Target, an (S)-ureidoglycine aminohydrolase cupin domain-containing protein from Achromobacter, possibly one domain of it: MPDNNARLIRFNGGPMVDPVPGKPKQPLTGDASFLSVKAFDHQKARAGVWESTAGTFQANNAGYIEFGYIVEGACRLVDPDGTVHALEVGDAFVMPEGYSGRWEVDQAVKKIYFISVTQ
Starting binder, a nanobody (VHH): EVQLVESGGGQVETGGSLRLSCQASGSISSIFHIAWFRQRPGKEREFVATISWSSGSTTYGSSVKGRFTISRDNAKSTVYLQMNSLKPEDTAVYYCYAFRLRRSSWGQGTQVTVSS

Predicted structure:
């Protein structure tokens, strides 16, 4: 059913959740640091902006599917079989549920994301 | 474009205090947050503190929590970092960072030196 009280949420059109500094849960090399801001936070979905400094770390998408779009910088995502995906500004991607590849960030990367919670 | 200018760095003895300023200009309305980072000798830049431009909410790095305070004066487009109980390991170049969707900006940095 339509909800006439629903309103468009623009990522920079109003208050966003404060930045959350972070570290990879599964670091591999370097000392990557994260800064992320949520534009939307719902029990079944999240959306926002995430950035990382240089480092390598595991992705582990247990319990969710993630769409991402690179807005600044560059990185690689490396699949468990070793396939390398170089990503730069303008590249869109999906990390399916259970994706366990690794991030490789040489300098910095920033993405917008949408996460659908599957569990 | 957003431009950031840091000031207030200098030399201070252990236990002393300094206040850093970060003045923003340009597309101010596009700023989500202003953050301070620092780069200690031989280390990568590390997060120090951040403040939301719109709400004023703050978050601190664990190594500075309880000693440093970030604040803002939106009328002056300025963010401050009050640094108390300074230690030699706080010696670093301190950088202001404007978090935006695109074209985030760094300041040029201001040196803080804490002597024994």
């Amino acid at each position: 059913m339509p909800d006439n009280n629903a309103r468009l949420i623009r990522f920079n059109g109003g208050p966003m959740v404060d930045p959350v500094p972070g570290k990879p849960k599964q670091p591999l090399t370097g000392d990557a640091s994260f800064l992320s801001v949520k534009a939307f936070d719902h029990q079944k979905a999240r959306a926002g902006v995430w950035e990382s400094t240089a480092g390598t770390f595991q992705a582990n998408n247990a319990g969710y599917i993630e769409f991402g779009y690179i807005v600044e910088g560059a990185c690689r995502l490396v699949d468990p079989d070793g396939t390398v995906h170089a990503l730069e500004v303008g590249d869109a991607f999906v990390m399916p549920e259970g994706y366990s590849g690794r991030w490789e960030v040489d300098q910095a990367v920033k993405k917008i994301y949408f996460i659908s919670v599957t569990q | 474009e957003v431009q950031l200018v840091e000031s207030g760095g200098g030399q201070v003895e252990t236990g002393g205090s300094l206040r850093l300023s970060c003045q923003a200009s340009g597309s101010i309305s596009s700023i989500f947050h202003i953050a301070w980072f620092r780069q200690r000798p031989g280390k990568e830049r590390e997060f120090v503190a951040t403040i939301s431009w719109s709400s004023g909410s703050t978050t601190y790095g664990s190594s500075v929590k309880g000693r440093f305070t970030i604040s803002r004066d939106n009328a002056k487009s300025t963010v401050y970092l009050q640094m108390n109980s300074l230690k030699p390991e706080d010696t670093a170049v301190y950088y202001c960072y404007a978090f935006r969707l695109r074209r985030s900006s760094w300041g040029q940095g201001t040196q803080v030196t804490v002597s024994s």

Residues were numbered sequentially along each chain as shown. The site on the target combined strands and loops. The strands offered a greasy surface, including Leu35, Val37, Val49 and Ile112, edged by charged Glu51, Glu72 and Lys110. Alongside ran a loop from Phe11 to Met16, followed by Asp18 and Pro19. A binder therefore met nonpolar ground, a negative charge at Asp18, and a glycine-rich stretch with few side chains to hold.

The structures were modelled, and every effect on binding was likewise computed, from how a structure prediction model judged the interface; nothing here was measured. Each design changed the reference, meaning the best design so far.

## Design 1: H33S and R103G

H33S replaced a ring in CDR1 with a small hydroxyl side chain, and R103G removed a long positive side chain from CDR3. The starting binder had not been placed reliably on the target, so what His33 and Arg103 touched could not be said.

Looking at H33S with R103G, the predicted binding verdict was favorable, and the pair became the reference. The binder's Ser33 now rested against the target's Pro19, and the backbone of Gly103 hydrogen-bonded to Glu72. With no trustworthy earlier contacts, the gain could not be explained or divided between the two edits.

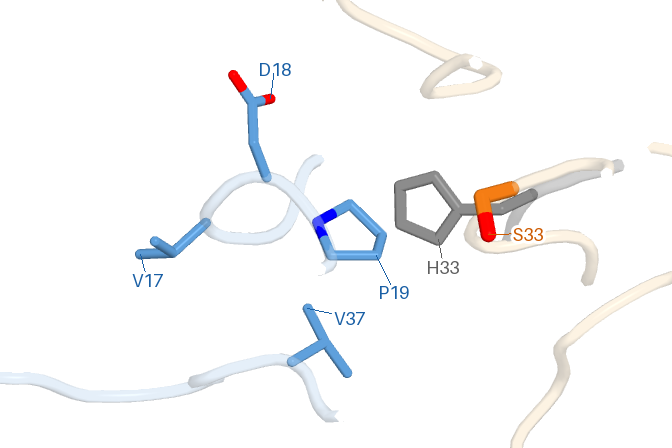
The H33S edit, with the old side chain in gray, the new one in orange, and the target's Val17, Asp18, Pro19 and Val37 in blue. The close-ups each come from a single predicted structure, whose polar contacts are dashed; the discussion ignores those that don't recur across predictions.

## Design 2: L101T

L101T put a smaller, more polar side chain into CDR3. In the reference, the binder's Leu101 packed against the target's Asn12 and Val49.

Per the model, L101T appeared to compromise binding, so the reference stayed. Thr101 had no reliably modelled contacts. A likely reason is that threonine offers less nonpolar surface than leucine to a neighbor such as Val49.

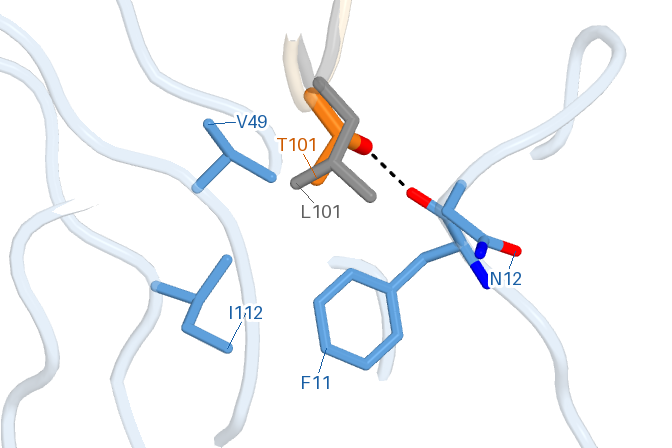
The L101T edit beside the target's Phe11, Asn12, Val49 and Ile112.

## Design 3: S54R

S54R exchanged a small CDR2 side chain for a long, positively charged one. Ser54 had only grazed the target's Pro15 and Met16.

S54R improved predicted binding and became the reference. Yet Arg54 itself made only slight contact, now with Gly13 and Gly14. Elsewhere, the binder's Thr50 gained packing on Pro21, while Phe32 lost its contact with Phe11 and Phe47 lost Leu35. These contacts do not clearly account for the gain.

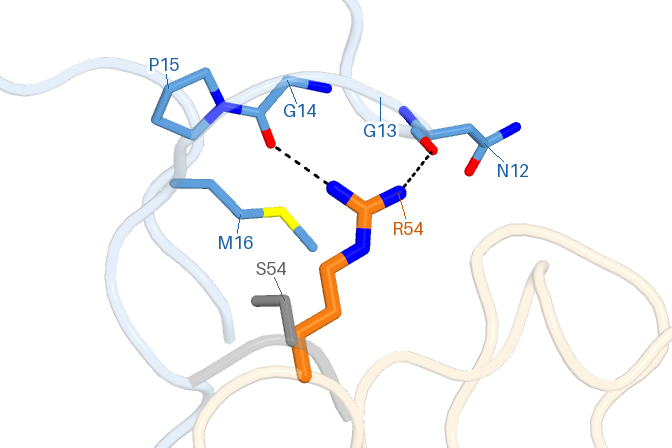
The S54R edit beside the target's Asn12, Gly13, Gly14, Pro15 and Met16.

## Design 4: F32S and S52L

F32S took an aromatic ring out of CDR1, and S52L put a greasy side chain into CDR2. Phe32 had packed on the target's Met16, Pro19, Val37 and Val49; Ser52 had both hydrogen-bonded to Asp18 and packed against it.

Consider F32S with S52L, which tended to worsen predicted binding, here by a wide margin. The reference was kept. Neither new residue had a dependable modelled contact. The pair probably gave up nonpolar packing at one position and a polar partner for Asp18 at the other, but this design could not apportion the loss.

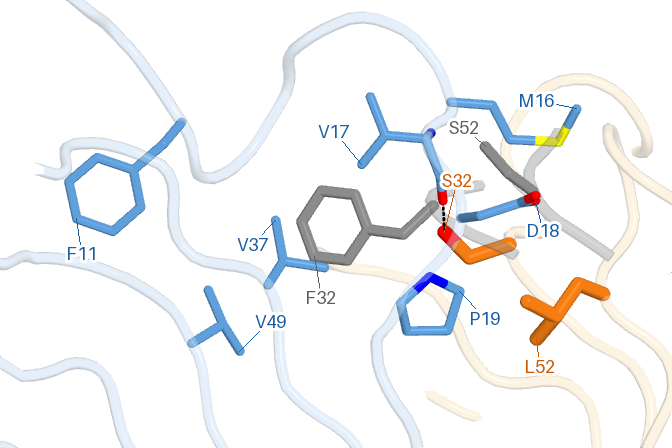
The F32S and S52L edits beside the target's Phe11, Met16, Val17, Asp18, Pro19, Val37 and Val49.

## Design 5: S52F

S52F tested CDR2 position 52 alone, with a large aromatic ring. The residue it replaced, Ser52, hydrogen-bonded to the target's Asp18 and packed on it.

The thing to know about S52F is that it was predicted to weaken the interaction with the target severely. The reference stood. No contact of Phe52 could be assigned with confidence. Phenylalanine is much bulkier than serine and its side chain cannot hydrogen-bond to Asp18, so either difference may have contributed.

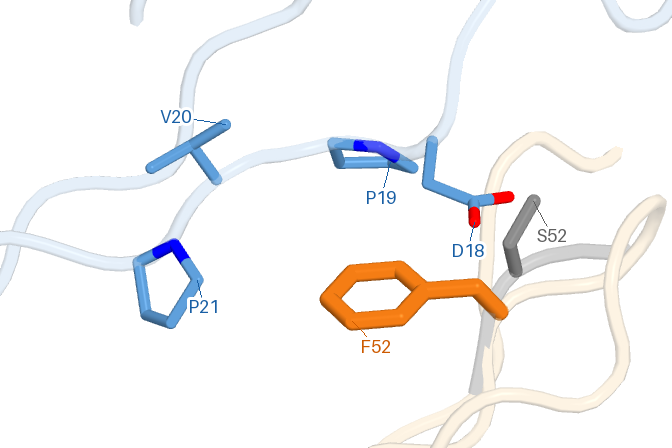
The S52F edit beside the target's Asp18, Pro19, Val20 and Pro21.

## Design 6: S52E

S52E placed a negatively charged side chain at the same CDR2 position, where Ser52 met the target's Asp18 through a hydrogen bond and close packing.

Relative to the reference, S52E was predicted to weaken the association with the target greatly, and it was not carried forward. Glu52 had no reliable contact in the model. Besides being larger than serine, glutamate carries the same charge as Asp18, so repulsion is a plausible cause.

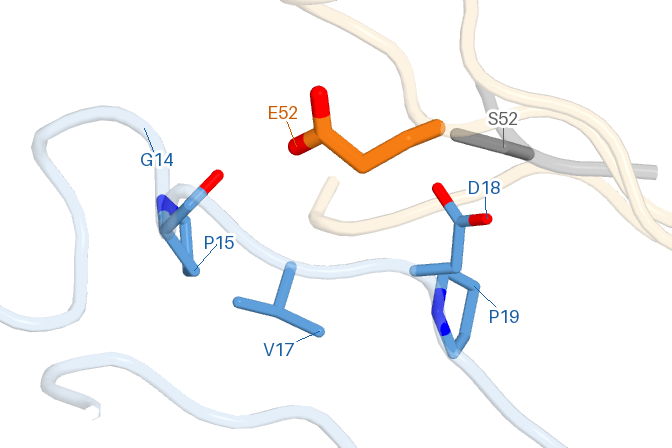
The S52E edit beside the target's Gly14, Pro15, Val17, Asp18 and Pro19.

## Design 7: T59F and Y97I

T59F enlarged a CDR2 side chain into an aromatic ring, and Y97I replaced a CDR3 tyrosine with an aliphatic residue. Thr59 had packed on the target's Pro21. Tyr97 had packed on Leu35 and Glu51 and hydrogen-bonded to Glu51.

Looking at T59F with Y97I, the predicted binding verdict was neutral, and the reference stayed. Phe59 touched Val20 as well as Pro21, whereas Ile97 only skimmed Leu35 and Glu51. The binder's Phe37 gained packing on Ser33 of the target, and its Ser104 gained a hydrogen bond to Glu51. Gains and losses may have balanced, though the edits were not separated.

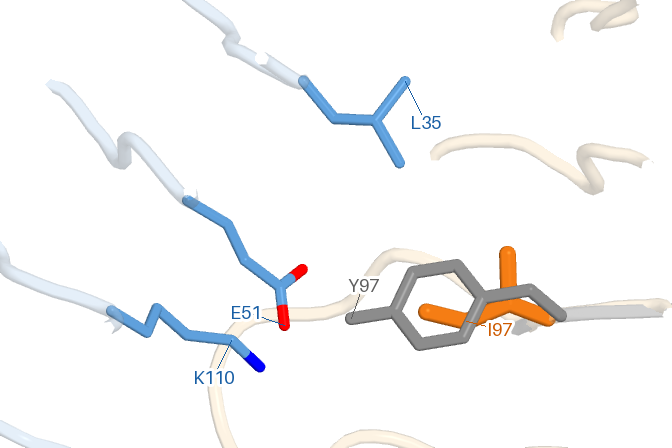
The Y97I edit beside the target's Leu35, Glu51 and Lys110.

## Design 8: S52Y

S52Y returned to CDR2 with a side chain that is large and aromatic but, like serine, carries a hydroxyl. Ser52's partner was again the target's Asp18, by hydrogen bond and packing.

Per the model, S52Y appeared to compromise binding badly, leaving the reference in place. Tyr52 had no trustworthy contacts. Since tyrosine can still hydrogen-bond, lost polarity is a weak explanation here; its much greater size is the likelier problem.

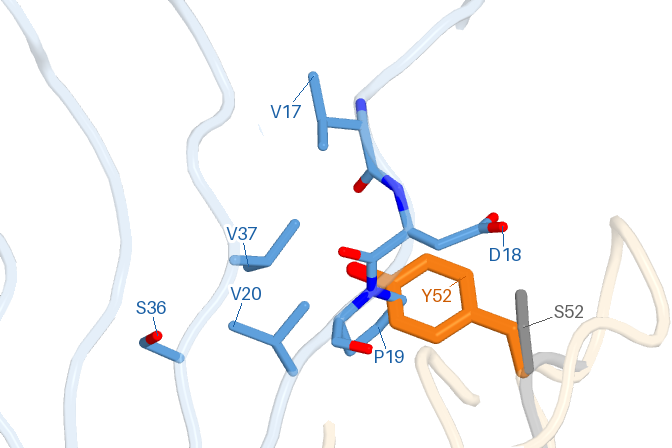
The S52Y variant laid onto the earlier design's pose, beside the target's Val17, Asp18, Pro19, Val20, Ser36 and Val37.

## Design 9: T50P

T50P introduced a proline, whose ring restricts the backbone, at a CDR2 position where Thr50 had packed on the target's Pro21.

T50P weakened predicted binding by a large margin, so the reference was unchanged. The whole pose moved. Pro50 packed on Asp18 and Pro19, the binder's Phe32 gained Phe11, and Leu101 gained Val71. In exchange, Phe37 lost Leu35, and Phe99 lost Pro19 and Ser36. Proline's rigidity may have disturbed the loop, costing more than the new contacts returned.

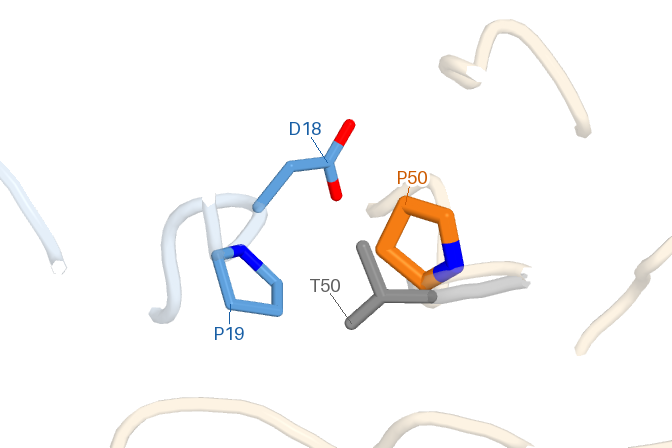
The T50P edit beside the target's Asp18 and Pro19, with the old binder laid onto the new pose.

## Design 10: S52I and R54S

S52I placed a branched nonpolar side chain in CDR2, and R54S restored the serine found there originally. Ser52 hydrogen-bonded to and packed on the target's Asp18; Arg54 only brushed Gly13 and Gly14.

Consider S52I with R54S, which tended to worsen predicted binding, again heavily. The reference remained. Neither new residue had a reliably modelled contact. Isoleucine is bulkier than serine and cannot hydrogen-bond through its side chain, which probably hurt near Asp18, but the share due to R54S is unknown.

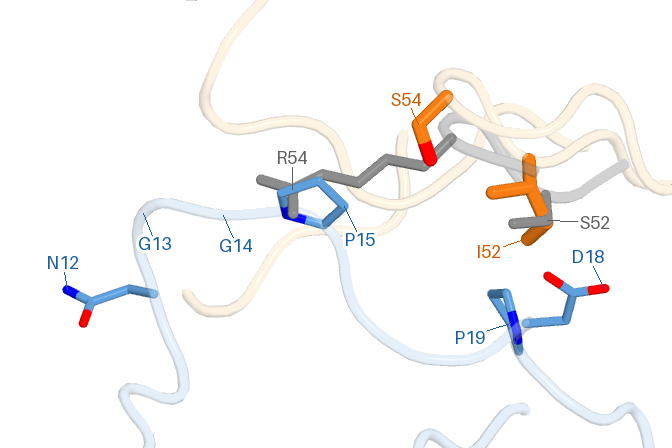
The S52I and R54S edits beside the target's Asn12, Gly13, Gly14, Pro15, Asp18 and Pro19.

## Design 11: I34M

I34M swapped one nonpolar CDR1 side chain for a longer, more flexible one. Ile34 had no steady contact with the target.

The thing to know about I34M is that it was predicted to weaken the interaction with the target, so the reference was kept. Met34 had no steady target contact either. The contacts do not explain the result; any effect was presumably indirect, through the binder's own packing.

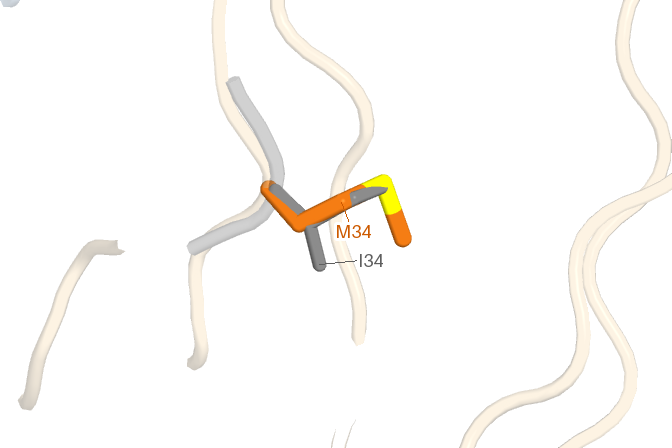
The I34M edit, with no target residue close enough to be drawn.

## Design 12: S55Y

S55Y put a bulky aromatic residue at another CDR2 serine. Ser55, like Ser52, hydrogen-bonded to the target's Asp18.

Relative to the reference, S55Y was predicted to weaken the association with the target strongly, and it was set aside. Tyr55 packed on Asp18 without the hydrogen bond, and the binder's Leu101 lost its contact with Asn12. Trading a polar interaction with a charged residue for ring packing was probably a poor exchange.

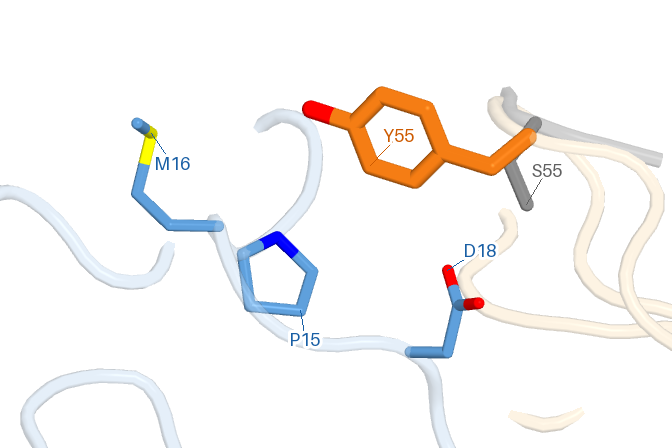
The S55Y edit beside the target's Pro15, Met16 and Asp18.

## Design 13: G103D

G103D added a negative side chain in CDR3, where the backbone of Gly103 hydrogen-bonded to the target's Glu72.

Looking at G103D, the predicted binding verdict was neutral, so the reference did not change. The backbone hydrogen bond survived, though Asp103 brought a like charge close to Glu72. Keeping that bond may have offset any repulsion.

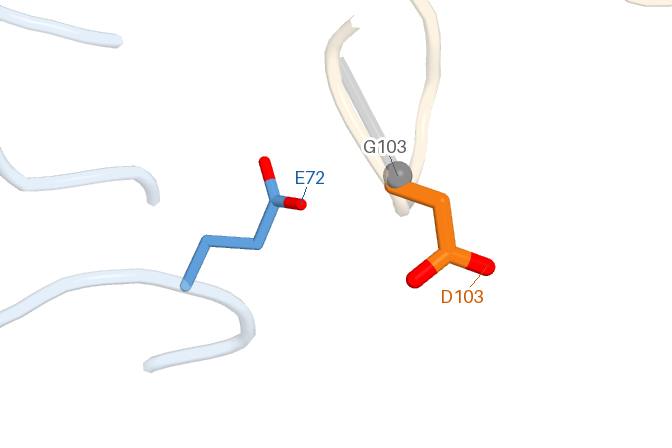
The G103D edit beside the target's Glu72.

## Design 14: S52Y and R102N

S52Y appeared once more in CDR2, now with R102N, which shortened a CDR3 side chain and removed its positive charge. Ser52 had its hydrogen bond and packing with the target's Asp18; Arg102 lightly touched Glu72 and Lys110.

Per the model, S52Y with R102N appeared to compromise binding severely, and the reference stood. Neither new residue was placed with confidence. S52Y alone had already been predicted to do great harm, probably through its bulk, so nothing firm can be said about R102N.

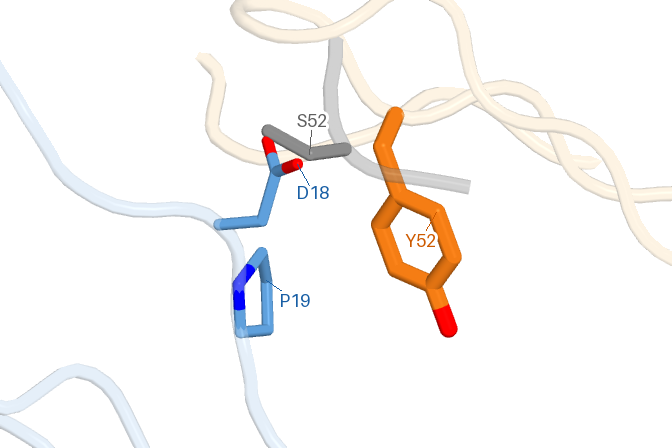
The S52Y edit, from the design that also carried R102N, beside the target's Asp18 and Pro19.

## Design 15: S57N

S57N replaced a CDR2 serine with a longer side chain that is still polar and uncharged. Ser57 had hydrogen-bonded to the target's Asp18.

S57N improved predicted binding and became the reference. Asn57 kept the hydrogen bond and also packed on Asp18. Elsewhere, the binder's Phe47 gained Leu35 while Thr50 lost Pro21. Asparagine's extra reach, without a negative charge, likely suited Asp18.

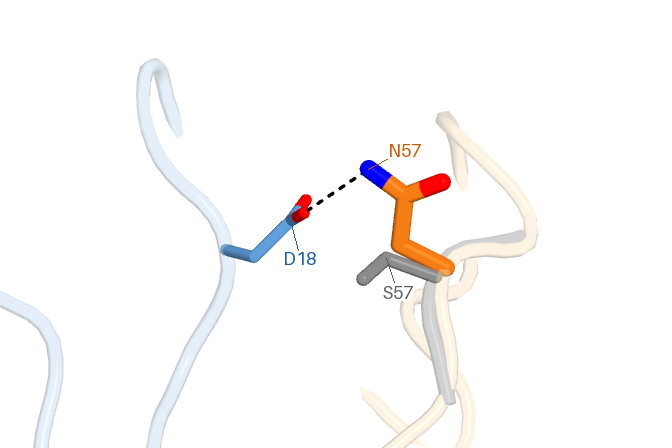
The S57N edit beside the target's Asp18.

## Design 16: S30D and F32Y

S30D added a negative charge to CDR1, and F32Y added a hydroxyl to its aromatic ring. Ser30 had no steady target contact; Phe32 packed on the target's Gly14, Pro15, Val37 and Val49.

Consider S30D with F32Y, which tended to improve predicted binding; the pair became the reference. Asp30 packed on Gly13. Tyr32 hydrogen-bonded to the backbone of Phe11 while still packing on Pro15, Val37 and Val49. The binder's Leu101 gained packing on Phe11 and a backbone hydrogen bond to Lys110, while Ser104 lost its hydrogen bond to Glu72. Tyrosine's blend of aromatic and polar character probably helped, but the two edits were never separated.

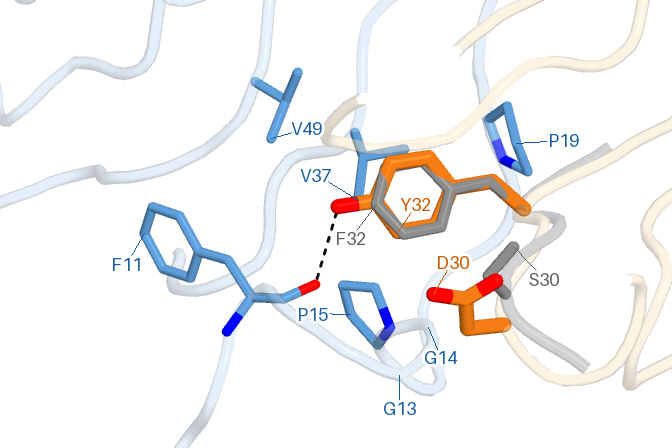
The S30D and F32Y edits beside the target's Phe11, Gly13, Gly14, Pro15, Pro19, Val37 and Val49.

## Design 17: Y97Q

Y97Q replaced the CDR3 tyrosine with a polar, nonaromatic side chain. Tyr97 packed on the target's Leu35 and Glu51 and hydrogen-bonded to Glu51.

The thing to know about Y97Q is that it was predicted to weaken the interaction with the target, so it was not adopted. Gln97 kept the hydrogen bond but lost the packing, even as the binder's Phe37 gained Thr53. The missing aromatic surface against Leu35 is a reasonable explanation.

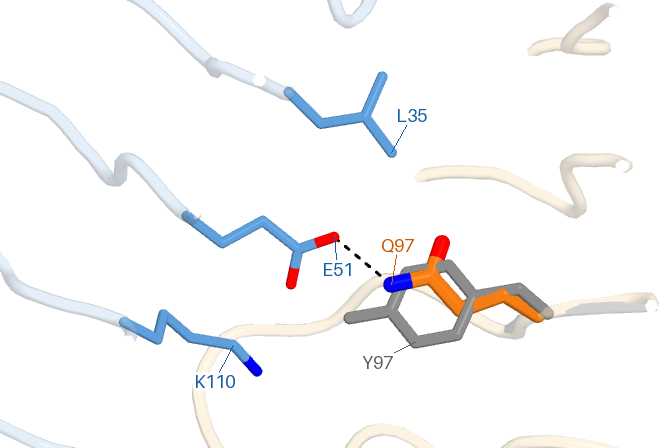
The Y97Q edit beside the target's Leu35, Glu51 and Lys110.

## Design 18: Y32W

Y32W exchanged one aromatic CDR1 residue for a larger one. Tyr32 hydrogen-bonded to the backbone of the target's Phe11 and packed on Pro15, Val37 and Val49.

Relative to the reference, Y32W was predicted not to alter the association with the target, and the reference was retained. Trp32 kept the backbone hydrogen bond and packed on Phe11, Val37 and Val49. The binder's Phe99 lost Val49, and Leu101 lost Phe11 and Val49. Both residues pair an aromatic ring with a polar group, which may be why they scored alike.

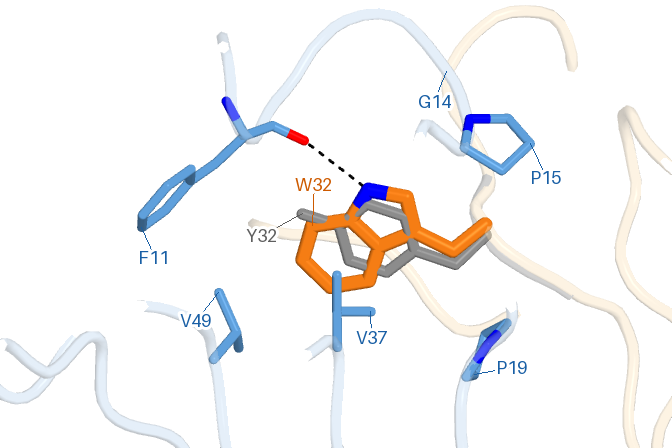
The Y32W edit beside the target's Phe11, Gly14, Pro15, Pro19, Val37 and Val49.

## The best design

The best design was the one that introduced S30D and F32Y, which also carried H33S, R103G, S54R and S57N. Its binding was predicted to be far better than the starting binder's, and its interface was modelled with confidence.

Final binder: EVQLVESGGGQVETGGSLRLSCQASGSISDIYSIAWFRQRPGKEREFVATISWRSGNTTYGSSVKGRFTISRDNAKSTVYLQMNSLKPEDTAVYYCYAFRLRGSSWGQGTQVTVSS

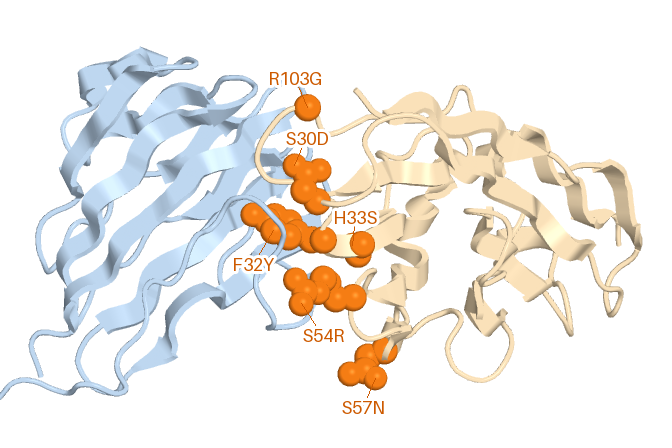
The whole final complex, with the target in pale blue, the binder in pale orange, and the side chains that differ from the start as orange spheres.

## What this target wants from a binder

The predictions favor small or modest polar CDR2 side chains around the target's Asp18. Ser52 is the clearest case: phenylalanine, glutamate and tyrosine each did great predicted harm alone, and leucine and isoleucine did so in pairs. All are larger than serine, so bulk there is best avoided. Keep Ser55 rather than tyrosine, and prefer asparagine to serine at 57. Avoid proline at 50.

Against the greasy strands, the predictions favor nonpolar and aromatic side chains. Position 32 wants an aromatic ring; tyrosine and tryptophan scored alike, while tyrosine's gain over phenylalanine came alongside S30D. Leu101 was favored over threonine, and Tyr97 over glutamine, though isoleucine at 97 was neutral when paired with T59F. Phe99 spans much of the strand surface in the final model, but it was never varied.

At the edges, Arg54 was favored over serine for reasons the contacts leave unclear. Position 103 tolerated glycine or aspartate, both keeping a backbone hydrogen bond to Glu72. Ile34 is best left alone, even though it does not steadily touch the target.